# Fitting a nanobody to LSm3, mutation by mutation

A phenylalanine juts from a strand of U6 snRNA-associated Sm-like protein LSm3, offering its ring to an approaching binder. Hydrophobic side chains surround it, with arginines nearby. Here the binder is a 121-residue nanobody. All structures and binding outcomes below are computed, not measured.

The LSm3 target: MSDADDTSPIQEPLDLVRLSLDEQVFVKLRGDRELRGRLHAYDSHCNLVLGDVEETIYTVGDDEEDDSVKTIKKQSEMLFVRGDSVVLISPQAQS

The starting nanobody: EVQLVESGGGLVQPGGSLTLSCAASGSTSGIDFMAWYRQAPGKKRELVAGITDDGSLLYMDSVKGRFTISRDNAKNSVYLQMNSLRAEDTAVYYCTAGLEVDPDLVNIPYWGQGTLVTVSS

Folding the sequences together gives this model.
Amino acid sequence: MSDADDTSPIQEPLDLVRLSLDEQVFVKLRGDRELRGRLHAYDSHCNLVLGDVEETIYTVGDDEEDDSVKTIKKQSEMLFVRGDSVVLISPQAQS
Amino acid sequence: EVQLVESGGGLVQPGGSLTLSCAASGSTSGIDFMAWYRQAPGKKRELVAGITDDGSLLYMDSVKGRFTISRDNAKNSVYLQMNSLRAEDTAVYYCTAGLEVDPDLVNIPYWGQGTLVTVSS
Repeated sequence: MSDADDTSPIQEPLDLVRLSLDEQVFVKLRGDRELRGRLHAYDSHCNLVLGDVEETIYTVGDDEEDDSVKTIKKQSEMLFVRGDSVVLISPQAQS
Repeated sequence: EVQLVESGGGLVQPGGSLTLSCAASGSTSGIDFMAWYRQAPGKKRELVAGITDDGSLLYMDSVKGRFTISRDNAKNSVYLQMNSLRAEDTAVYYCTAGLEVDPDLVNIPYWGQGTLVTVSS
């Protein structure tokens, strides 16, 4: 039988985000950018404030000679993240 | 190169009120996000309230209904009205400011020196 009717413990993105307050999170942004940091705050529009953030930017371009991924890493003590840019928020299992 | 100067801290009784002020100076063009953090002894810093240049507000749950953040964009200043103060609000309060560096993110590299708020009878 299908398990399609069973609701998950996370029914909305904000349920996951609320459980991750003061925890390390992974945040995927539009444009092949990722953030790892500690979640300090969020709101109902998924605007976030993250601390001790490592941003990874993957350059996957149309460059004919480069089929490998180039990465740029940036460190920020504190970032405000616009909710319109958030694709995915995932808890990190460990700090 | 933004400088932030906090003022308004002090000693207050439980149930009392204080208003914190923070003025930004220097290269203040493009300040998009301003906020107050606090740090109590032996605890990590926590965001208290934040405000964007278009007026969007963020508050931690324990201060909702008691604290109000506001800003004066013309003066590049942010204010925190703290009412119904409790002993657990005792902390050093820090003003922060962030500049938009791309459409998705505001980097918050600027911090004030802090102003002490003590709530005690």

Numbering runs sequentially along each chain, not by an antibody scheme, and every mutation is in the binder.

That ring is the target's Phe80. In the starting model, the binder's CDR3 loop runs alongside it, making backbone hydrogen bonds to target Met78, Phe80 and Arg82. CDR1, CDR2 and the framework cover the adjoining surface.

## 1. p.Leu58Tyr and p.Asp104Ala

Is the variant with p.Leu58Tyr and p.Asp104Ala predicted to be a stronger or weaker binder than the starting design?

Prediction: A weaker one.

Leu58 in CDR2 originally rests against target Ala41 and Tyr42. Asp104 in CDR3 forms a salt bridge with target Arg33 and hydrogen bonds with Ser85 and the Arg82 backbone. The variant cannot be placed reliably on the target, so its contacts are unknown, and this design alone cannot apportion blame.

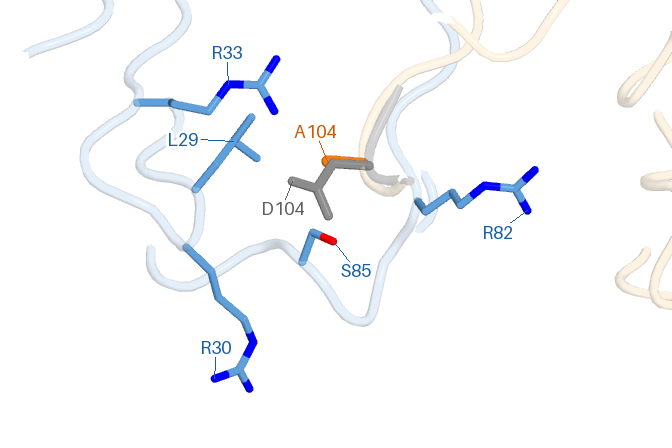
The p.Asp104Ala site, with the old side chain gray, the new one orange and target residues, including Arg33, Arg82 and Ser85, blue. These views use one predicted model apiece and draw its polar contacts as dashes; the text goes by what most predictions agree on, which may be fewer bonds.

## 2. p.Leu58Tyr

Is p.Leu58Tyr alone predicted to improve on the starting design?

Prediction: No, it is a step backward.

Again, no trustworthy bound arrangement emerges. Tyrosine is longer and stiffer than leucine and ends in a polar hydroxyl, which may be hard to accommodate near target Ala41 and Tyr42.

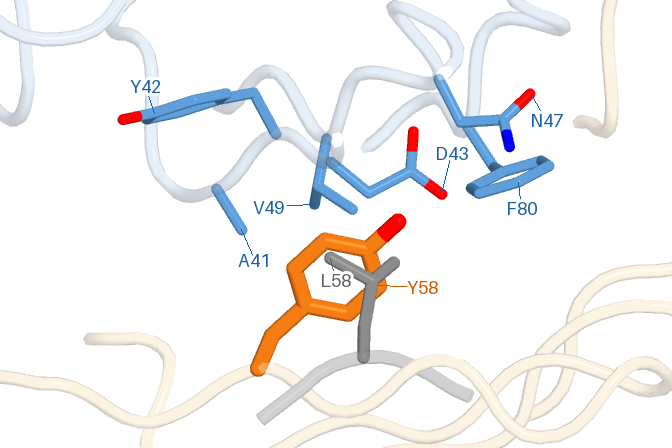
The p.Leu58Tyr site with target Ala41, Tyr42 and Val49.

## 3. p.Leu58Met

Will p.Leu58Met let the modelled binder engage the target more strongly?

Prediction: Yes, more strongly.

Methionine keeps leucine's contacts with target Ala41 and Tyr42 and also reaches Leu48, Val49 and Phe80. Its flexible, unbranched chain probably follows this largely hydrophobic surface more closely. This becomes the best design so far, the base for the next comparison.

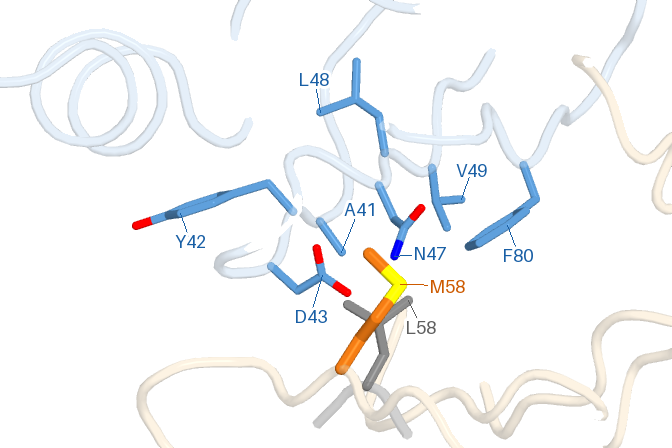
The p.Leu58Met site with target Ala41, Tyr42, Leu48, Val49 and Phe80.

## 4. p.Leu105Ile

Suppose a colleague expects p.Leu105Ile to weaken binding. Does the computation agree?

Prediction: Yes, binding is weaker.

Leu105 in CDR3 touches target Leu29, Arg33 and Val81. Isoleucine keeps Val81 but trades the other two for Leu79. Moving the branch closer to the backbone seems to redirect the side chain, at a cost in this version of the loop. Leucine stays.

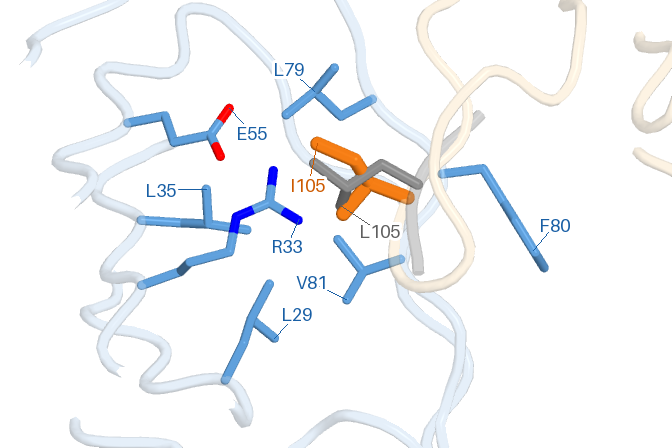
The p.Leu105Ile site with target Leu29, Arg33, Leu79 and Val81.

## 5. p.Val106Leu

Which predicted bin fits p.Val106Leu: stronger binder, weaker binder or no change?

Prediction: Weaker binder.

Val106 in CDR3 both pairs its backbone with target Phe80 and packs against it. Leucine preserves these interactions and adds contact with target Arg82, so lost contacts do not explain the result. Valine, which stays, branches at its beta carbon, a shape that favors extended strands and may suit this backbone pairing.

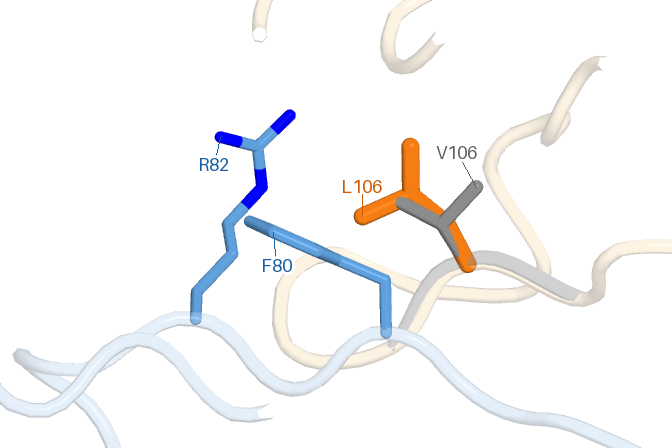
The p.Val106Leu site with target Phe80 and Arg82.

## 6. p.Asp102Ile and p.Asp104Gly

With p.Asp102Ile and p.Asp104Gly, would the modelled complex be more or less stable?

Prediction: More stable.

Both CDR3 aspartates give up salt bridges to target Arg33. Ile102 lies against that arginine instead, while Gly104 keeps the backbone bond to target Arg82 and loses Ser85. Elsewhere, binder Leu105 leaves Arg33, and binder Ile108 picks up contact with target Phe80.

Exposed salt bridges often contribute little because water competes for the charges. Nonpolar packing and glycine's backbone freedom may be worth more here, though their effects cannot be separated. Both mutations carry forward.

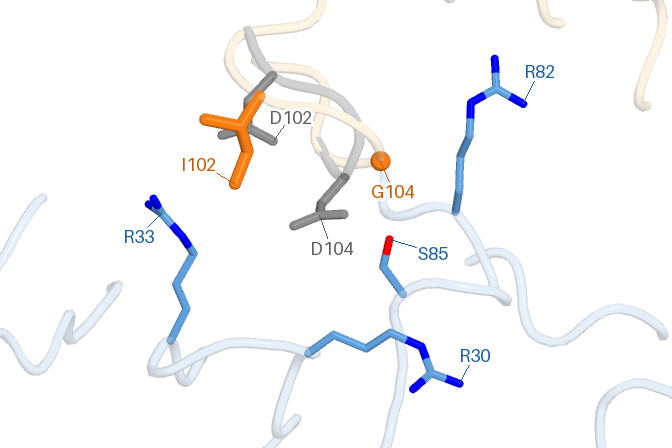
The p.Asp102Ile and p.Asp104Gly sites with target Arg33, Arg82 and Ser85.

## 7. p.Thr52Ala

Which better describes the modelled p.Thr52Ala variant: a stronger binder than the best design so far, or a weaker one?

Prediction: A stronger binder.

This CDR2 position touches target Phe80 with either side chain. The gains appear elsewhere: framework Leu47 meets target His40, and CDR3 Glu100 forms a salt bridge with target Arg82. A smaller, nonpolar residue may let the nanobody settle more snugly around the ring. Alanine is kept.

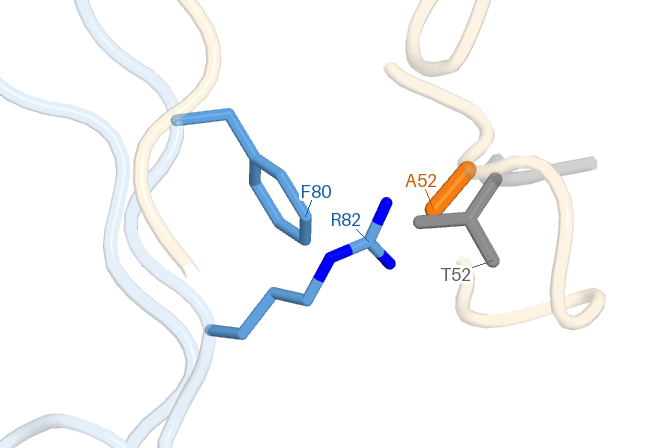
The p.Thr52Ala site with target Phe80 and Arg82.

## 8. p.Ile102Pro and p.Val106Ile

Are p.Ile102Pro and p.Val106Ile predicted to improve on the best design so far?

Prediction: No, they are a large step backward.

Locally, CDR3 changes little. Pro102 still touches target Arg33, and Ile106 retains its backbone bond and packing with target Phe80. Binder Glu100 gains packing against target Arg82, but binder Leu47 and Leu105 lose target His40 and Leu79, respectively. Proline's constrained backbone could be distorting the loop, although this pair does not isolate it. Neither mutation is kept.

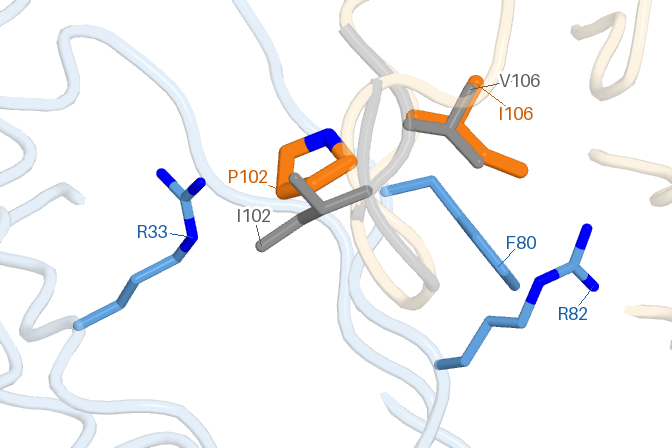
The p.Ile102Pro and p.Val106Ile sites with target Arg33, Phe80 and Arg82.

## 9. p.Ala52Ser and p.Gly104Pro

Will p.Ala52Ser and p.Gly104Pro give a stronger predicted grip on the target?

Prediction: No, a much weaker one.

Ser52 in CDR2 still meets target Phe80. Pro104 in CDR3 keeps the backbone bond to target Arg82 and adds packing with Leu29 and Ser85. Other contacts shuffle: binder Ile102 loses target Arg33, which now bonds to the backbone of binder Pro103, and binder Leu47 moves from target His40 to Ala41.

A hydroxyl beside the ring, a stiffened loop or both could outweigh the added contacts. The pair is dropped.

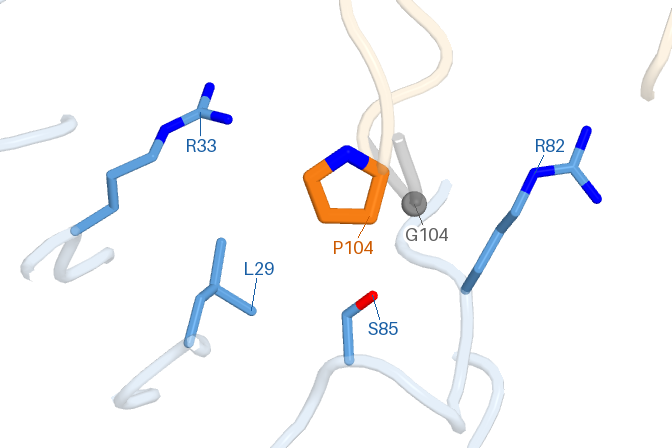
The p.Gly104Pro site with target Leu29, Arg33, Arg82 and Ser85.

## 10. p.Leu105Ile

A colleague thinks p.Leu105Ile, now made in the best design so far, will lower predicted affinity. Does it?

Prediction: No, binding is comparable.

Here leucine and isoleucine both contact target Leu29 and Leu79. The same mutation hurts in design 4, but binder Leu105 has since lost its contact with target Arg33 and may have less to give up. A mutation's effect can depend on its neighbors. Leucine remains.

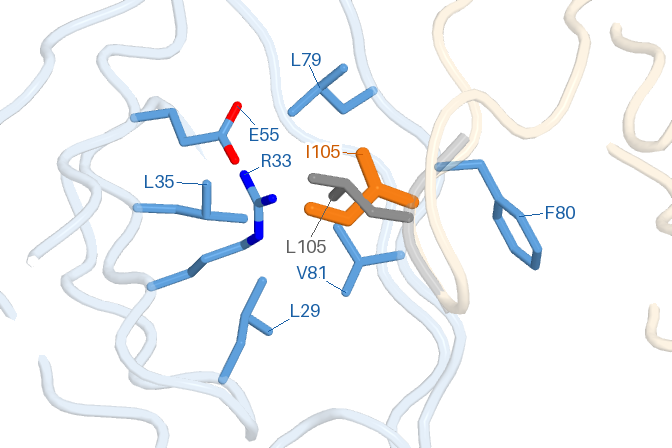
The p.Leu105Ile site with target Leu29, Leu79 and Val81.

## 11. p.Met58Phe and p.Leu105Val

Where does the computation sort p.Met58Phe with p.Leu105Val: stronger binder, weaker binder or no change?

Prediction: No real change.

Phe58 in CDR2 covers much the same patch as methionine, gaining target Asp43 and losing Leu48. The shorter Val105 in CDR3 keeps target Leu79 but no longer reaches Leu29. Unless opposing effects cancel, an aromatic ring fits at position 58, suggesting that tyrosine's trouble lies in its hydroxyl. Neither mutation is adopted.

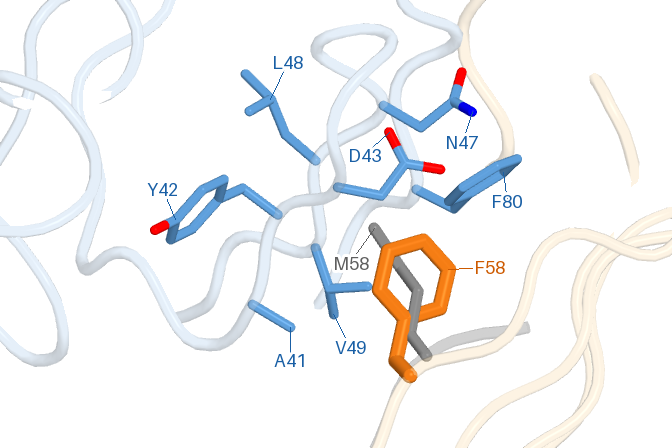
The p.Met58Phe site with target Tyr42, Asp43, Leu48 and Phe80.

## 12. p.Asn107Glu

If p.Asn107Glu goes into the binder, is the computed complex more or less stable?

Prediction: About equally stable.

Asn107 in CDR3 leans on target Leu79 and, in this comparison, hydrogen bonds to Ser76. Glutamate keeps the packing and exchanges that bond for a salt bridge with target Lys74, but also approaches the target's negatively charged Glu55. Gains and penalties plausibly offset each other, and asparagine stays.

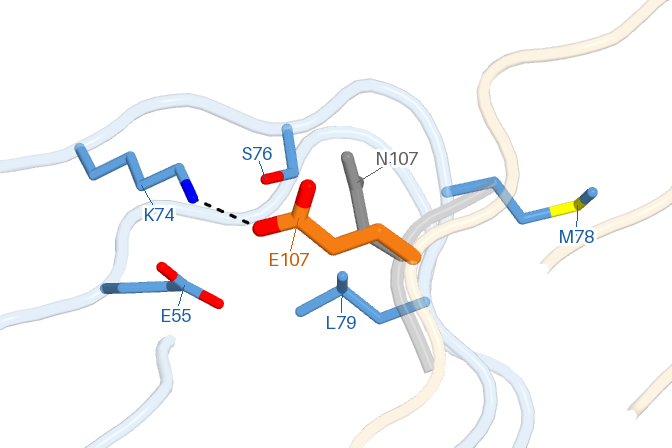
The p.Asn107Glu site with target Glu55, Lys74, Ser76 and Leu79.

## 13. p.Ala52Val and p.Ile108Tyr

Do p.Ala52Val and p.Ile108Tyr make a stronger or weaker predicted binder?

Prediction: A far weaker one.

Ile108 in CDR3 pairs its backbone with target Met78 and nestles against Met78 and Leu79. Tyrosine touches Met78 and Phe80 but loses both Leu79 and the backbone bond. Val52 in CDR2 still contacts target Phe80, while binder Glu100 loses its salt bridge to target Arg82.

Tyrosine may pry the paired strands apart, and valine restores threonine-like bulk beside the ring. Either could matter, and both are discarded.

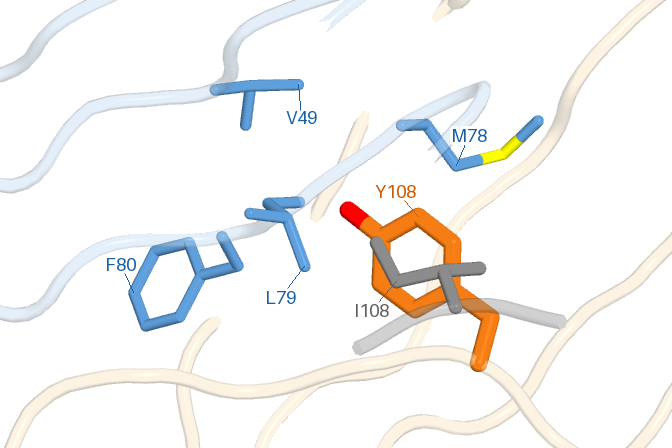
The p.Ile108Tyr site with target Met78, Leu79 and Phe80.

## 14. p.Asp32Ala and p.Pro109Ser

Is the variant with p.Asp32Ala and p.Pro109Ser predicted to improve on the best design so far?

Prediction: Yes, it is an improvement.

Asp32 in CDR1 forms a salt bridge with target Arg82, which alanine only grazes. Position 109 in CDR3 has no consistent target contact as either proline or serine. The contacts do not explain the gain, and neither mutation can claim it alone. Both carry forward.

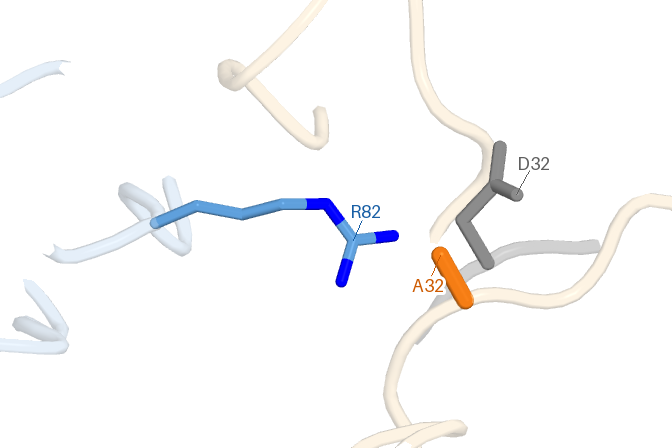
The p.Asp32Ala site with target Arg82.

## 15. p.Glu100Ile and p.Asn107Trp

Will p.Glu100Ile and p.Asn107Trp let the modelled nanobody engage LSm3 more strongly?

Prediction: No, far less strongly.

Beforehand, these CDR3 residues supply a salt bridge to target Arg82 and packing against Leu79, respectively. Afterward, the binder's placement is too uncertain to read contacts. Isoleucine cannot form that bridge, and tryptophan may be too bulky beside the strand, but either explanation is an inference. The pair is set aside.

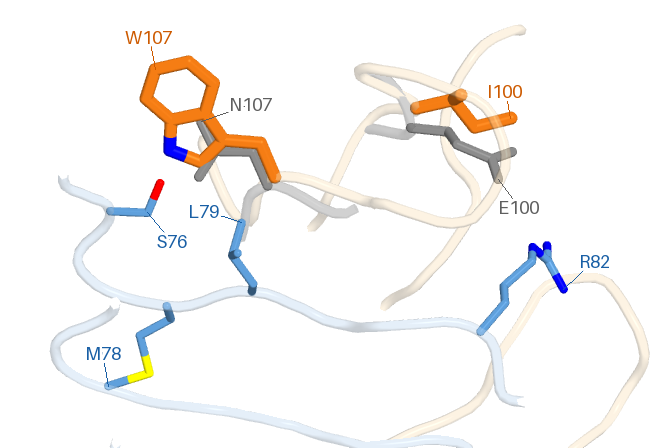
The p.Glu100Ile and p.Asn107Trp sites with target Ser76, Leu79 and Arg82.

## 16. p.Leu57Tyr and p.Val106Ile

Do p.Leu57Tyr and p.Val106Ile reduce computed binding, as a colleague might suppose?

Prediction: No, binding is comparable.

Position 57 in CDR2 only brushes target Asp43 with either residue. Ile106 in CDR3 keeps valine's interactions with target Phe80 and adds Arg82. Binder Leu105 gains target Val81, while binder Met58 loses target Leu48.

Isoleucine's apparent acceptability fits a preference for beta branching at position 106, and points toward proline as the likelier problem in design 8. Neither mutation is retained.

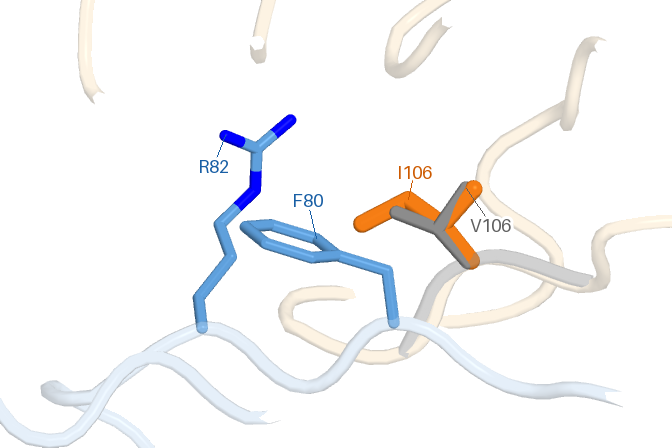
The p.Val106Ile site with target Phe80 and Arg82.

## 17. p.Asn107Leu

Is p.Asn107Leu expected to give a stronger binder, a weaker binder or no change?

Prediction: No appreciable change.

Leucine, like asparagine, rests against target Leu79. A more hydrophobic side chain finds no new partner at this CDR3 position, which seems to accept medium-sized residues of varied polarity. Asparagine remains.

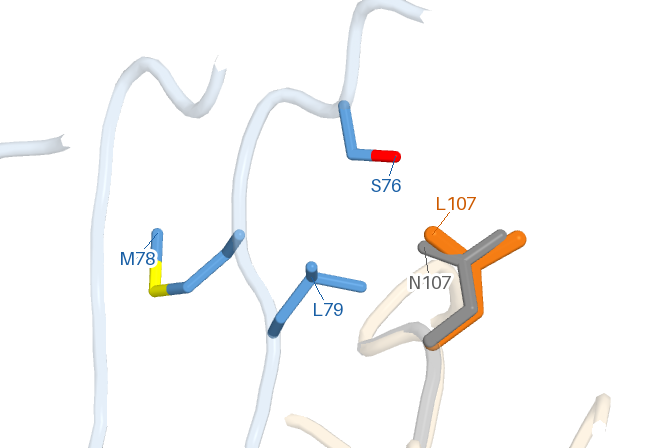
The p.Asn107Leu site with target Ser76, Met78 and Leu79.

## The best design overall

Design 14 comes out on top, combining p.Asp32Ala, p.Thr52Ala, p.Leu58Met, p.Asp102Ile, p.Asp104Gly and p.Pro109Ser. It is predicted to bind far better than the starting nanobody, and its interface is modelled with confidence.

Its sequence: EVQLVESGGGLVQPGGSLTLSCAASGSTSGIAFMAWYRQAPGKKRELVAGIADDGSLMYMDSVKGRFTISRDNAKNSVYLQMNSLRAEDTAVYYCTAGLEVIPGLVNISYWGQGTLVTVSS

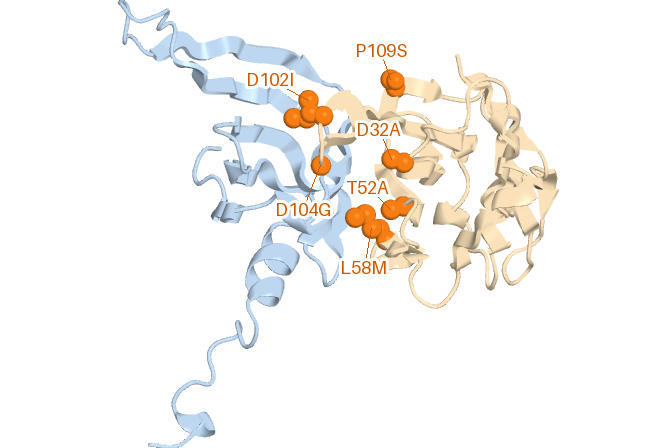
The whole final complex, with the target pale blue, the binder pale orange and side chains that differ from the start as orange spheres.

## What LSm3 wants from a binder

The predictions favor a CDR3 that pairs with the target's backbone, joining binder Gly104, Val106 and Ile108 to target Arg82, Phe80 and Met78. Valine, or probably isoleucine, suits position 106, while 105 and 107 accept several modest-sized side chains once the loop's aspartates are gone.

Around target Phe80, they favor well-fitted nonpolar packing: small alanine at binder position 52 and flexible methionine at 58, alongside binder Phe33. Framework Tyr37, Leu47 and Trp111 cover the patch formed by target His40, Val49 and Met78, although no design tests them.

Charge is favored selectively. Binder Asp53 and Glu100 pair with target Arg82 in the final model, but the aspartates at 32, 102 and 104 appear dispensable.

The predictions argue against binder Tyr58 and Leu106. With less certainty, because the mutations come in pairs, they also discourage proline at 102 or 104, serine or valine at 52, large aromatics at 107 or 108, and removing the charge at 100.